Student: A methionine sits among histidines in the site on this target, a copper(I)-binding protein from Gammaproteobacteria. How does a 68-residue minibinder meet it?

Target: MKKHLQLASWLLLLVASFQLQAMDIQVKNPHVRAVPPGSQVTAAFMELHNHGSEKRALVDASSPVSAAVELHTHTEVDGVMQMRRVSQIELPAGGVARLEPGGLHLMLIDLHSGLNTDTQVEITLTLDDGSLIELNLPVKRVHGHQGGHQQDSHQHH

Starting binder: MKEYIEFRVGAFLLVVNSKNPDEGKFYLRPYDTDDPSSYREVYAKRDSDGDYSIFMSKEDFEFLKKYI

Modelled complex:
Amino acid sequence: MKKHLQLASWLLLLVASFQLQAMDIQVKNPHVRAVPPGSQVTAAFMELHNHGSEKRALVDASSPVSAAVELHTHTEVDGVMQMRRVSQIELPAGGVARLEPGGLHLMLIDLHSGLNTDTQVEITLTLDDGSLIELNLPVKRVHGHQGGHQQDSHQHH
Amino acid sequence: MKEYIEFRVGAFLLVVNSKNPDEGKFYLRPYDTDDPSSYREVYAKRDSDGDYSIFMSKEDFEFLKKYI
């Protein structure tokens, strides 16, 4: 009788652990824009692939390299571009949310130091059900858009 | 004392009229440059939480996009 209760307790712990790890969300191509010492902001980009059958949302993020991480979006309404901070980024069921230059992205605010290409940045994502995704992101130089922006390998974003 | 004040909005500074900061046509500049040629005039409105929405033409957005 007590063995059955402990076995059920172990199964509950496994399910809870699985939920906390957000196992149905896959992160592809995560990276942070390199910035020189003295820079106070940078951006992080990634693809969030939701392999689950339910819509999810990214609702928060944090990193030890900055004082804050904010969620931001750019949208177009009737030919007018809108930029704003958002409270969440939707992850469509069976779909992808793309965090990319000029679109959805994470902003790392009040950086504690510069970020060069020799470093990795820790970012913890929080989903709408409270589950976490812990990432180590390479720092990359992000040129302006390869298709039409001025290239400056030293000072972009 | 100042005619304008600056608010950080993502990768930018929004330069607002100090007397009417909540809504209007303001200047947006990239955070890491003070070159006046990088400034763009935008429409911005602050919500009840103090967050700005910034509205601009596609042309101005494509110019500023390299700073995001």

Tutor: That is target Met83. Binder Phe12, Met56 and Phe61 gather around it, while a binder strand pairs with the target backbone at Met81 and Met83. Every structure and binding outcome here is computed, not measured. Each mutant is compared with the baseline, the best design so far.

Student: Binder Arg8 touches target Ile109 and salt-bridges Asp110; helix residue Lys65 has no steady contact. True or false: R8K/K65A weakens binding.

Tutor: True, predicted binding weakens, and no reliable pose emerges. Lysine may not replace arginine's reach, though either change could be responsible.

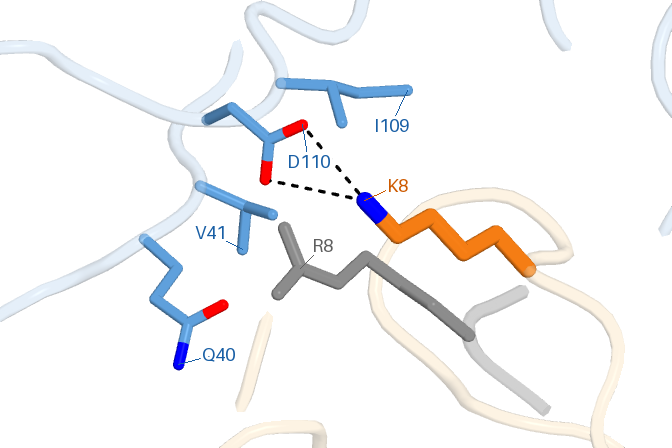
R8K, old side chain gray and new orange, with target Gln40, Val41, Ile109 and Asp110 in blue. The close-ups each come from a single predicted structure, whose polar contacts are dashed; the text goes by what most predictions agree on, which may be fewer bonds.

Student: Neither Thr33, in a binder loop, nor Leu64, in its helix, steadily touches the target. Rate T33L/L64F as positive, negative or null for affinity.

Tutor: Positive, by prediction, and this becomes the baseline. Neither new residue makes steady contact, so the benefit may be indirect. Binder Arg8 switches from target Asp110 to Glu70, binder Asp32 gains a hydrogen bond to target Val41's backbone, and binder Asp51 loses its salt bridge to target Arg85.

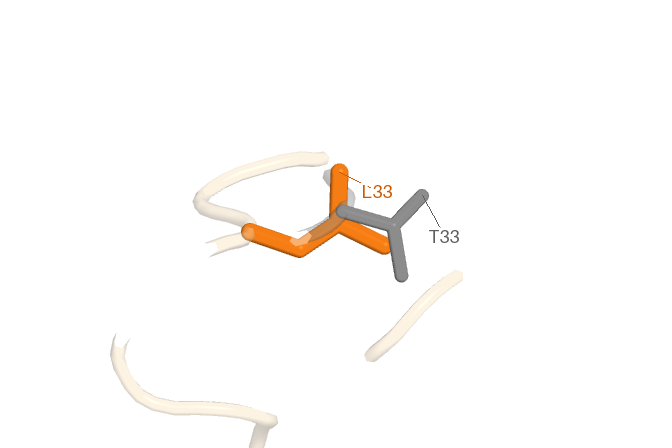
T33L, with no target residue near enough to draw.

Student: In the binder's loops, Gly10 grazes target Glu70, His72 and their neighbours, while Asp32 hydrogen-bonds to the target backbone at Gln40 and Val41. Summarise the consequence of G10D/D32P.

Tutor: Greatly reduced predicted binding. Asp10 hydrogen-bonds to target His74 and His105, but Pro32 holds nothing steadily. Lost backbone bonds and a charge pressed against target Met83 and Met107 probably outweigh the gain.

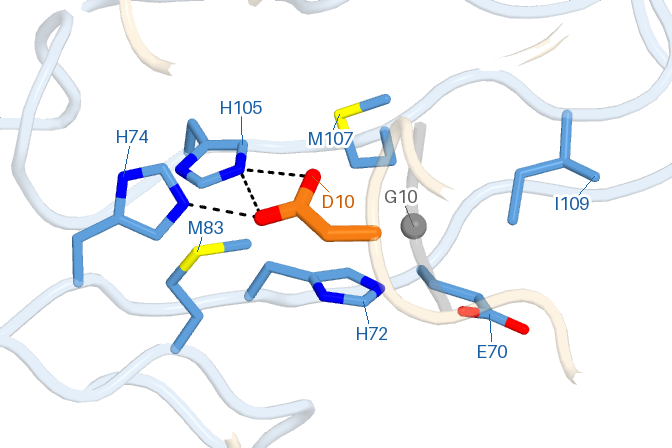
G10D with target His74, Met83, His105 and Met107.

Student: Binder loop residue Ala11 brushes target Val41 and Met107; helix residue Glu62 has no steady partner. Describe the affinity change from A11Q/E62D.

Tutor: Predicted affinity falls sharply. Gln11 presses against target Met107, the pose shifts, and binder Asp32 loses its bond to target Val41. The loop may lack room for glutamine.

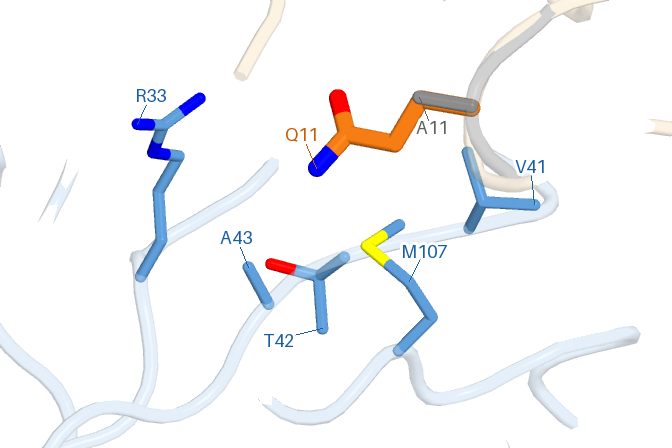
A11Q, the old binder overlaid on the new pose, with target Val41 and Met107.

Student: Binder Phe61 reaches from the helix to target His74, Met81 and Met83. Can I change it alongside Ala11, ordering A11R/F61G without losing binding?

Tutor: No, expect a large drop, with no dependable pose. Glycine removes the ring from that patch, and arginine may crowd the loop.

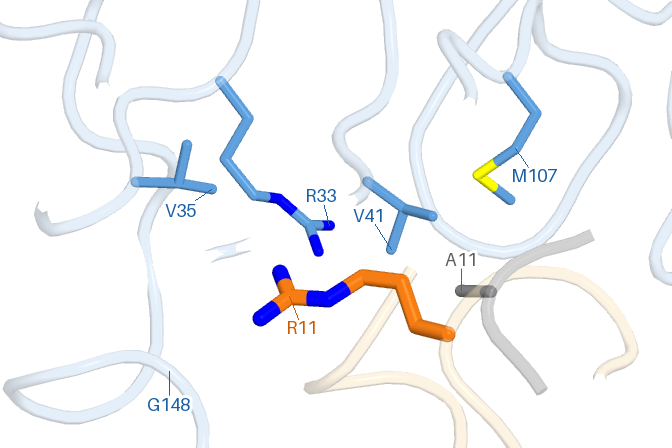
A11R with target Arg33, Val41 and Met107.

Student: On the binder's pairing strand, Asp51 skims target Arg85 and Ile54 bonds backbone to backbone with target Met83. True or false: D51L/I54T weakens binding.

Tutor: True, it is predicted to be weaker. The backbone bond survives, Leu51 rests on target Arg85, and salt bridges form to target Arg84. However, the links to target Glu70 and Val41 go, and threonine may be too polar beside methionine.

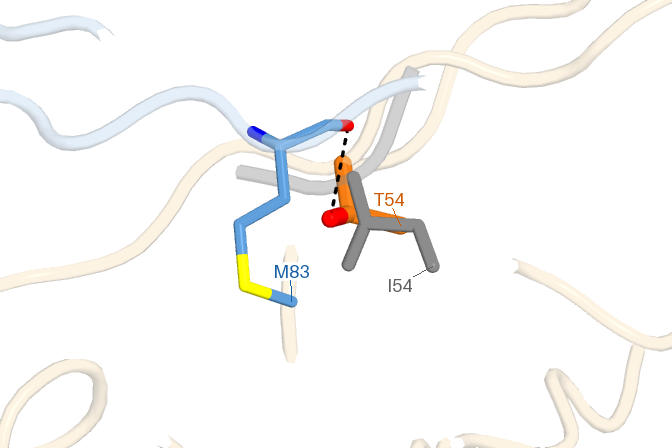
I54T with target Met83.

Student: Binder Arg8 meets target Glu70 and Ile109, and binder Phe61 covers the two methionines. How would you rate R8F/F61L?

Tutor: Strongly negative, the predictions say. The binder cannot be placed confidently, plausibly because a salt bridge and an aromatic contact disappear together.

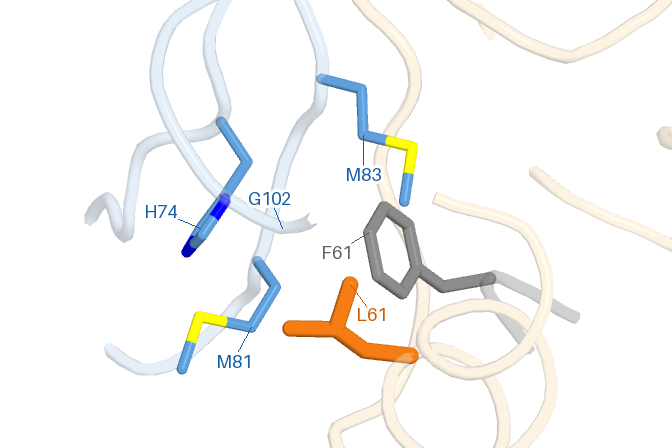
F61L with target His74, Met81 and Met83.

Student: Binder Phe12 and Phe61 both lean on target Met83. Summarise the effect of F12I/F61I.

Tutor: Much weaker modelled binding, without a trustworthy pose. Isoleucine is still hydrophobic, which suggests that size or shape matters: flat rings pack well against methionine sulfur.

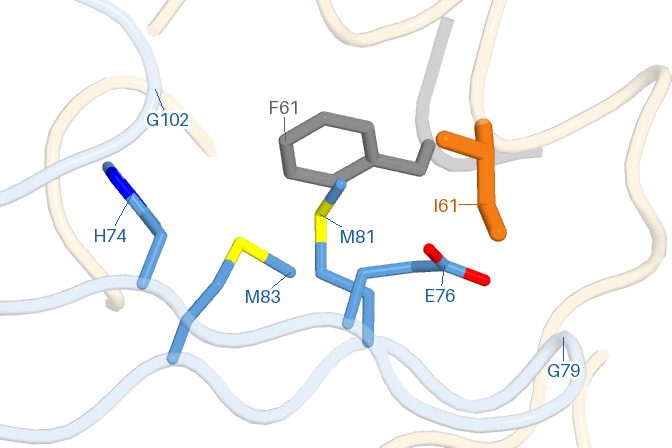
F61I with target His74, Met81 and Met83.

Student: The binder's terminal Ile68 lies against target His74 and His105, its backbone bonded to target Arg33. How does affinity change with R8E/I68A, which also replaces target Glu70's partner?

Tutor: Predicted affinity plunges, and the pose is uncertain. Glu8 probably repels the target's Glu70 and Asp110, while alanine would cover less of the histidines.

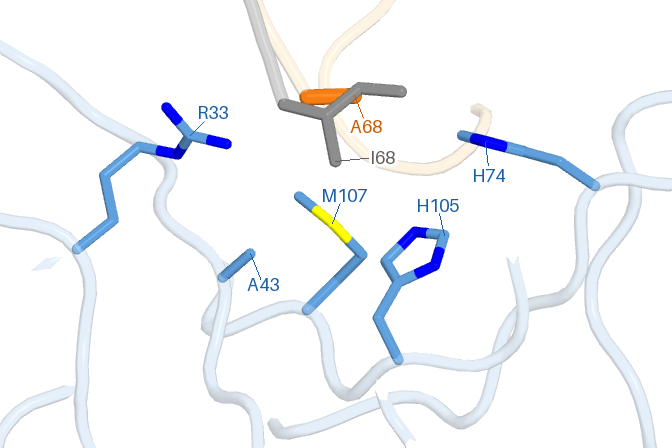
I68A, overlaid on the baseline pose, with target Arg33, His74 and His105.

Student: Can I safely order R8D/F61L, changing the binder's salt bridge to target Glu70 and its ring on the methionines?

Tutor: No, binding is expected to drop steeply. No convincing pose appears; acid facing acid and the missing ring are both plausible causes.

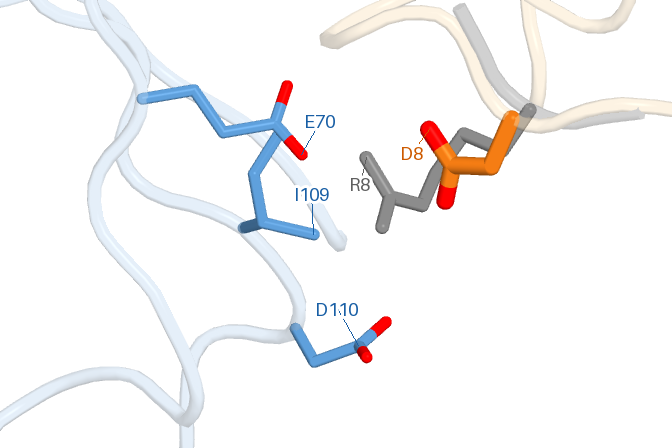
R8D, overlaid on the baseline pose, with target Glu70, Ile109 and Asp110.

Student: Binder strand residue Phe55 covers target Val80 and Gln82, while helix residue Lys66 just reaches target His145. True or false: F55M/K66T weakens binding.

Tutor: True, computed binding declines. Met55 keeps both partners, and Thr66's backbone bonds to target Arg33, so the contacts don't explain the loss. Perhaps a flexible chain fits less snugly than a ring.

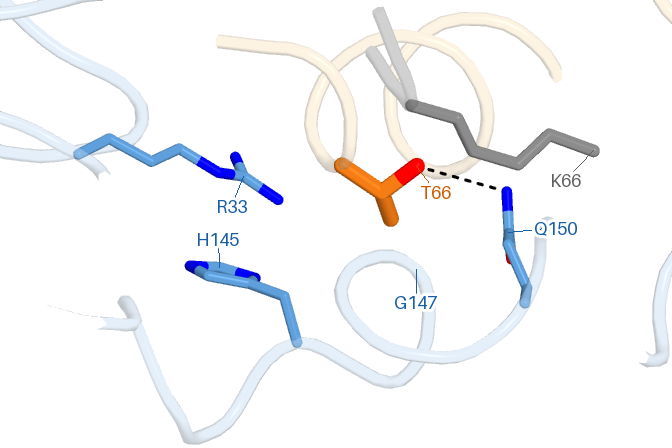
K66T with target Arg33 and His145.

Student: Rate F55Q/I68H, which alters that same contact with target Val80 and Gln82, plus the one with target His74 and His105.

Tutor: Very negative in the predictions. Gln55 loses target Gln82, His68 loses target His74, and binder Asp32's bond to target Val41 goes. Both changed positions may prefer nonpolar side chains.

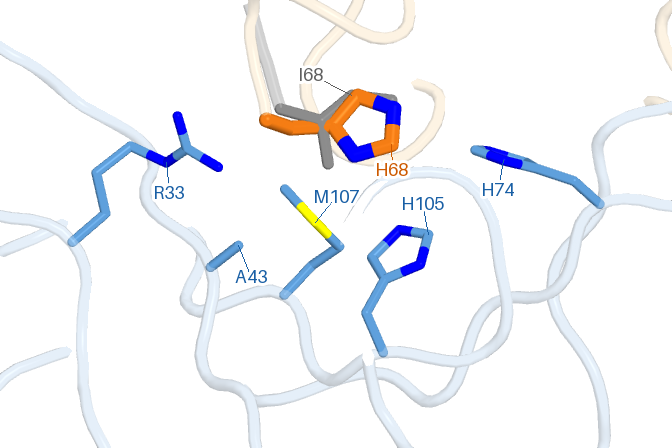
I68H with target Arg33, His74 and His105.

Student: Binder Ser53, on the pairing strand, hydrogen-bonds to target Gln82 and touches Arg84; binder Ile68 covers the histidines. Summarise S53N/I68L.

Tutor: Reduced predicted binding. Asn53 keeps serine's contacts, but Leu68 retains target His74 while losing His105. Isoleucine's branching may span the pair better.

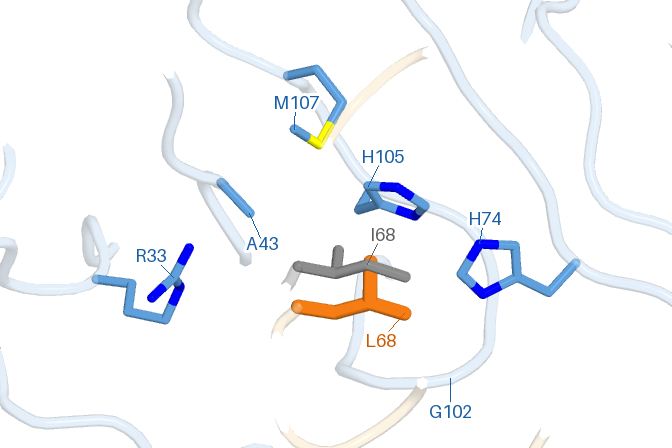
I68L with target Arg33, His74 and His105.

Student: With binder Phe12 on target Met83 and binder Ser53 on target Gln82, describe what F12E/S53W does to affinity.

Tutor: Predicted affinity falls a long way, leaving no credible pose. Glutamate probably suits the methionine poorly, and tryptophan may be too bulky.

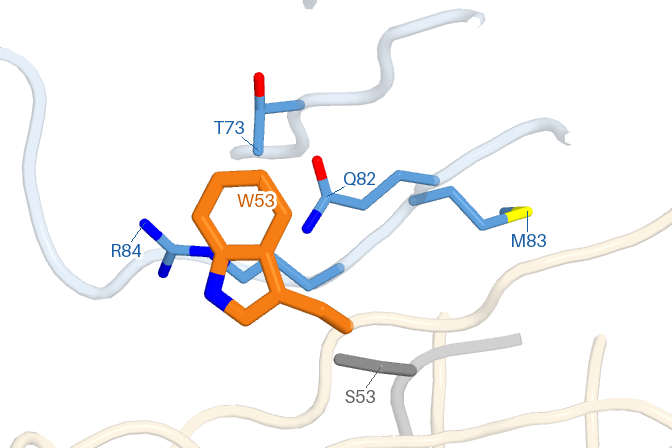
S53W with target Gln82, Met83 and Arg84.

Student: Binder Lys65 grazes target Gly102. Can I order S53T/K65R, again replacing target Gln82's serine partner, without worry?

Tutor: Yes, predicted binding holds about steady, so the baseline stays. Thr53 loses the hydrogen bond but still touches target Arg84, and Arg65 only brushes target Pro101 and Gly102. Binder Ile54 gains contact with target Met83, and binder Arg8 returns to target Asp110. The serine's bond seems dispensable.

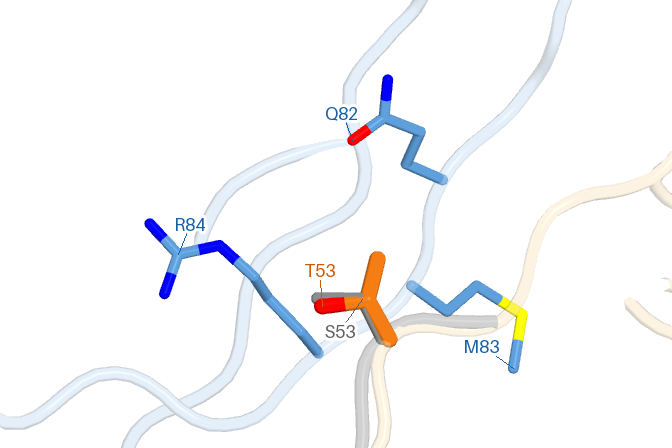
S53T with target Gln82, Met83 and Arg84.

Student: True or false: S53T/I54L, changing that serine and the backbone partner of target Met83, weakens binding.

Tutor: False, predicted binding strengthens, and this mutant becomes the baseline. Thr53 rests on target Arg84, while Leu54 keeps the backbone bond and also nestles against target Met83. Since threonine brought no gain alongside K65R, leucine's fit is the likelier cause, though it never appears alone.

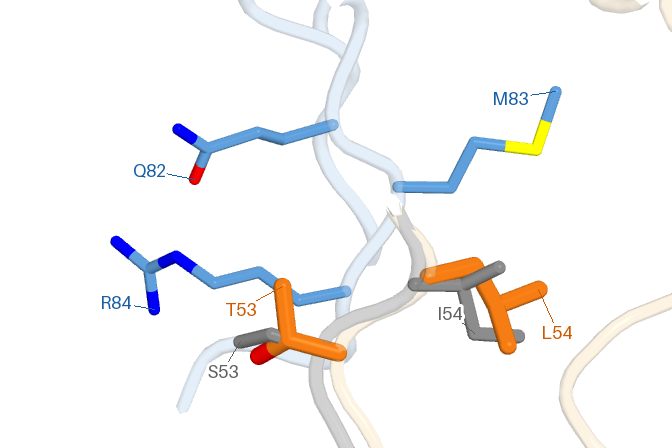
S53T/I54L with target Gln82, Met83 and Arg84.

Student: Binder Leu54 now sits on target Met83, and binder Arg8 still pairs with target Glu70. Rate R8L/L54S.

Tutor: Heavily negative, as modelled. Leu8 touches target Val41 and Ile109 but cannot form a salt bridge, and Ser54 keeps only the backbone bond. Both losses probably count, as may binder Asp32's lost contacts with target Gln40 and Val41.

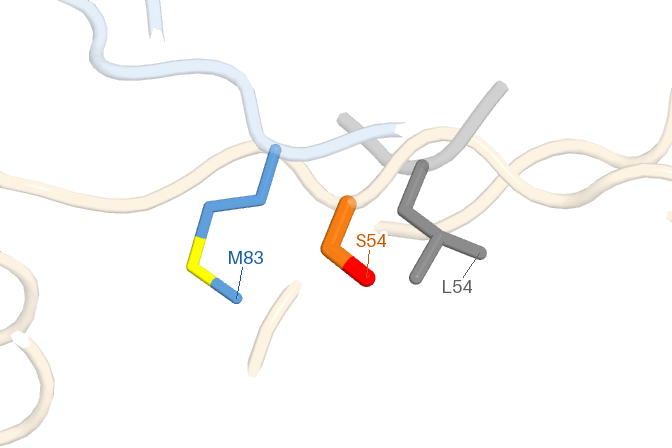
L54S with target Met83.

Student: Binder Lys58, on the helix, salt-bridges target Glu76 and lies along Met81; binder Ala11 skims target Val41 and Met107. Summarise A11Q/K58Q.

Tutor: Severely reduced predicted binding, with no reliable pose. Gln58 lacks the complementary charge, and Gln11 may again crowd the loop.

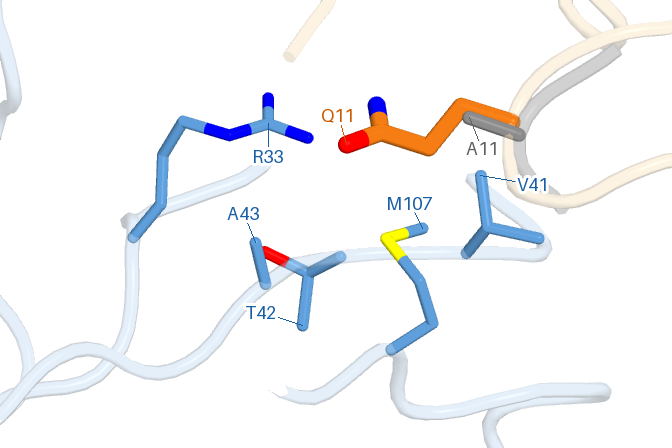
A11Q with target Arg33, Val41 and Met107.

Student: Which design comes out best?

Tutor: The one carrying T33L/S53T/I54L/L64F. It has a confidently modelled interface and is predicted to bind far better than the start.

Final binder: MKEYIEFRVGAFLLVVNSKNPDEGKFYLRPYDLDDPSSYREVYAKRDSDGDYTLFMSKEDFEFFKKYI

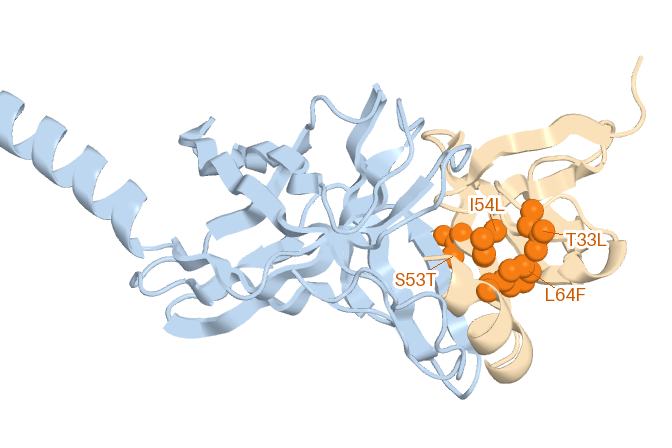
The final complex, target pale blue and binder pale orange, with changed side chains as orange spheres.

Student: So what does this target want from a binder?

Tutor: The changes come in pairs, so individual roles are inferred. The predictions favor strand pairing through binder Leu54 and Met56, whose side chains join the rings of Phe12 and Phe61 around target Met83. They favor a ring at binder position 55 over target Val80 and Gln82, and isoleucine at 68 across target His74 and His105. Around that core, binder Arg8 and Lys58 answer target Glu70 and Glu76, while binder Asp32 holds the target backbone. Keep binder Leu33 and Phe64 together, and positions 10, 11 and 53 small. Avoid acids at 8, polar residues at 12, 54 or 55, and trading the interface rings for aliphatic side chains.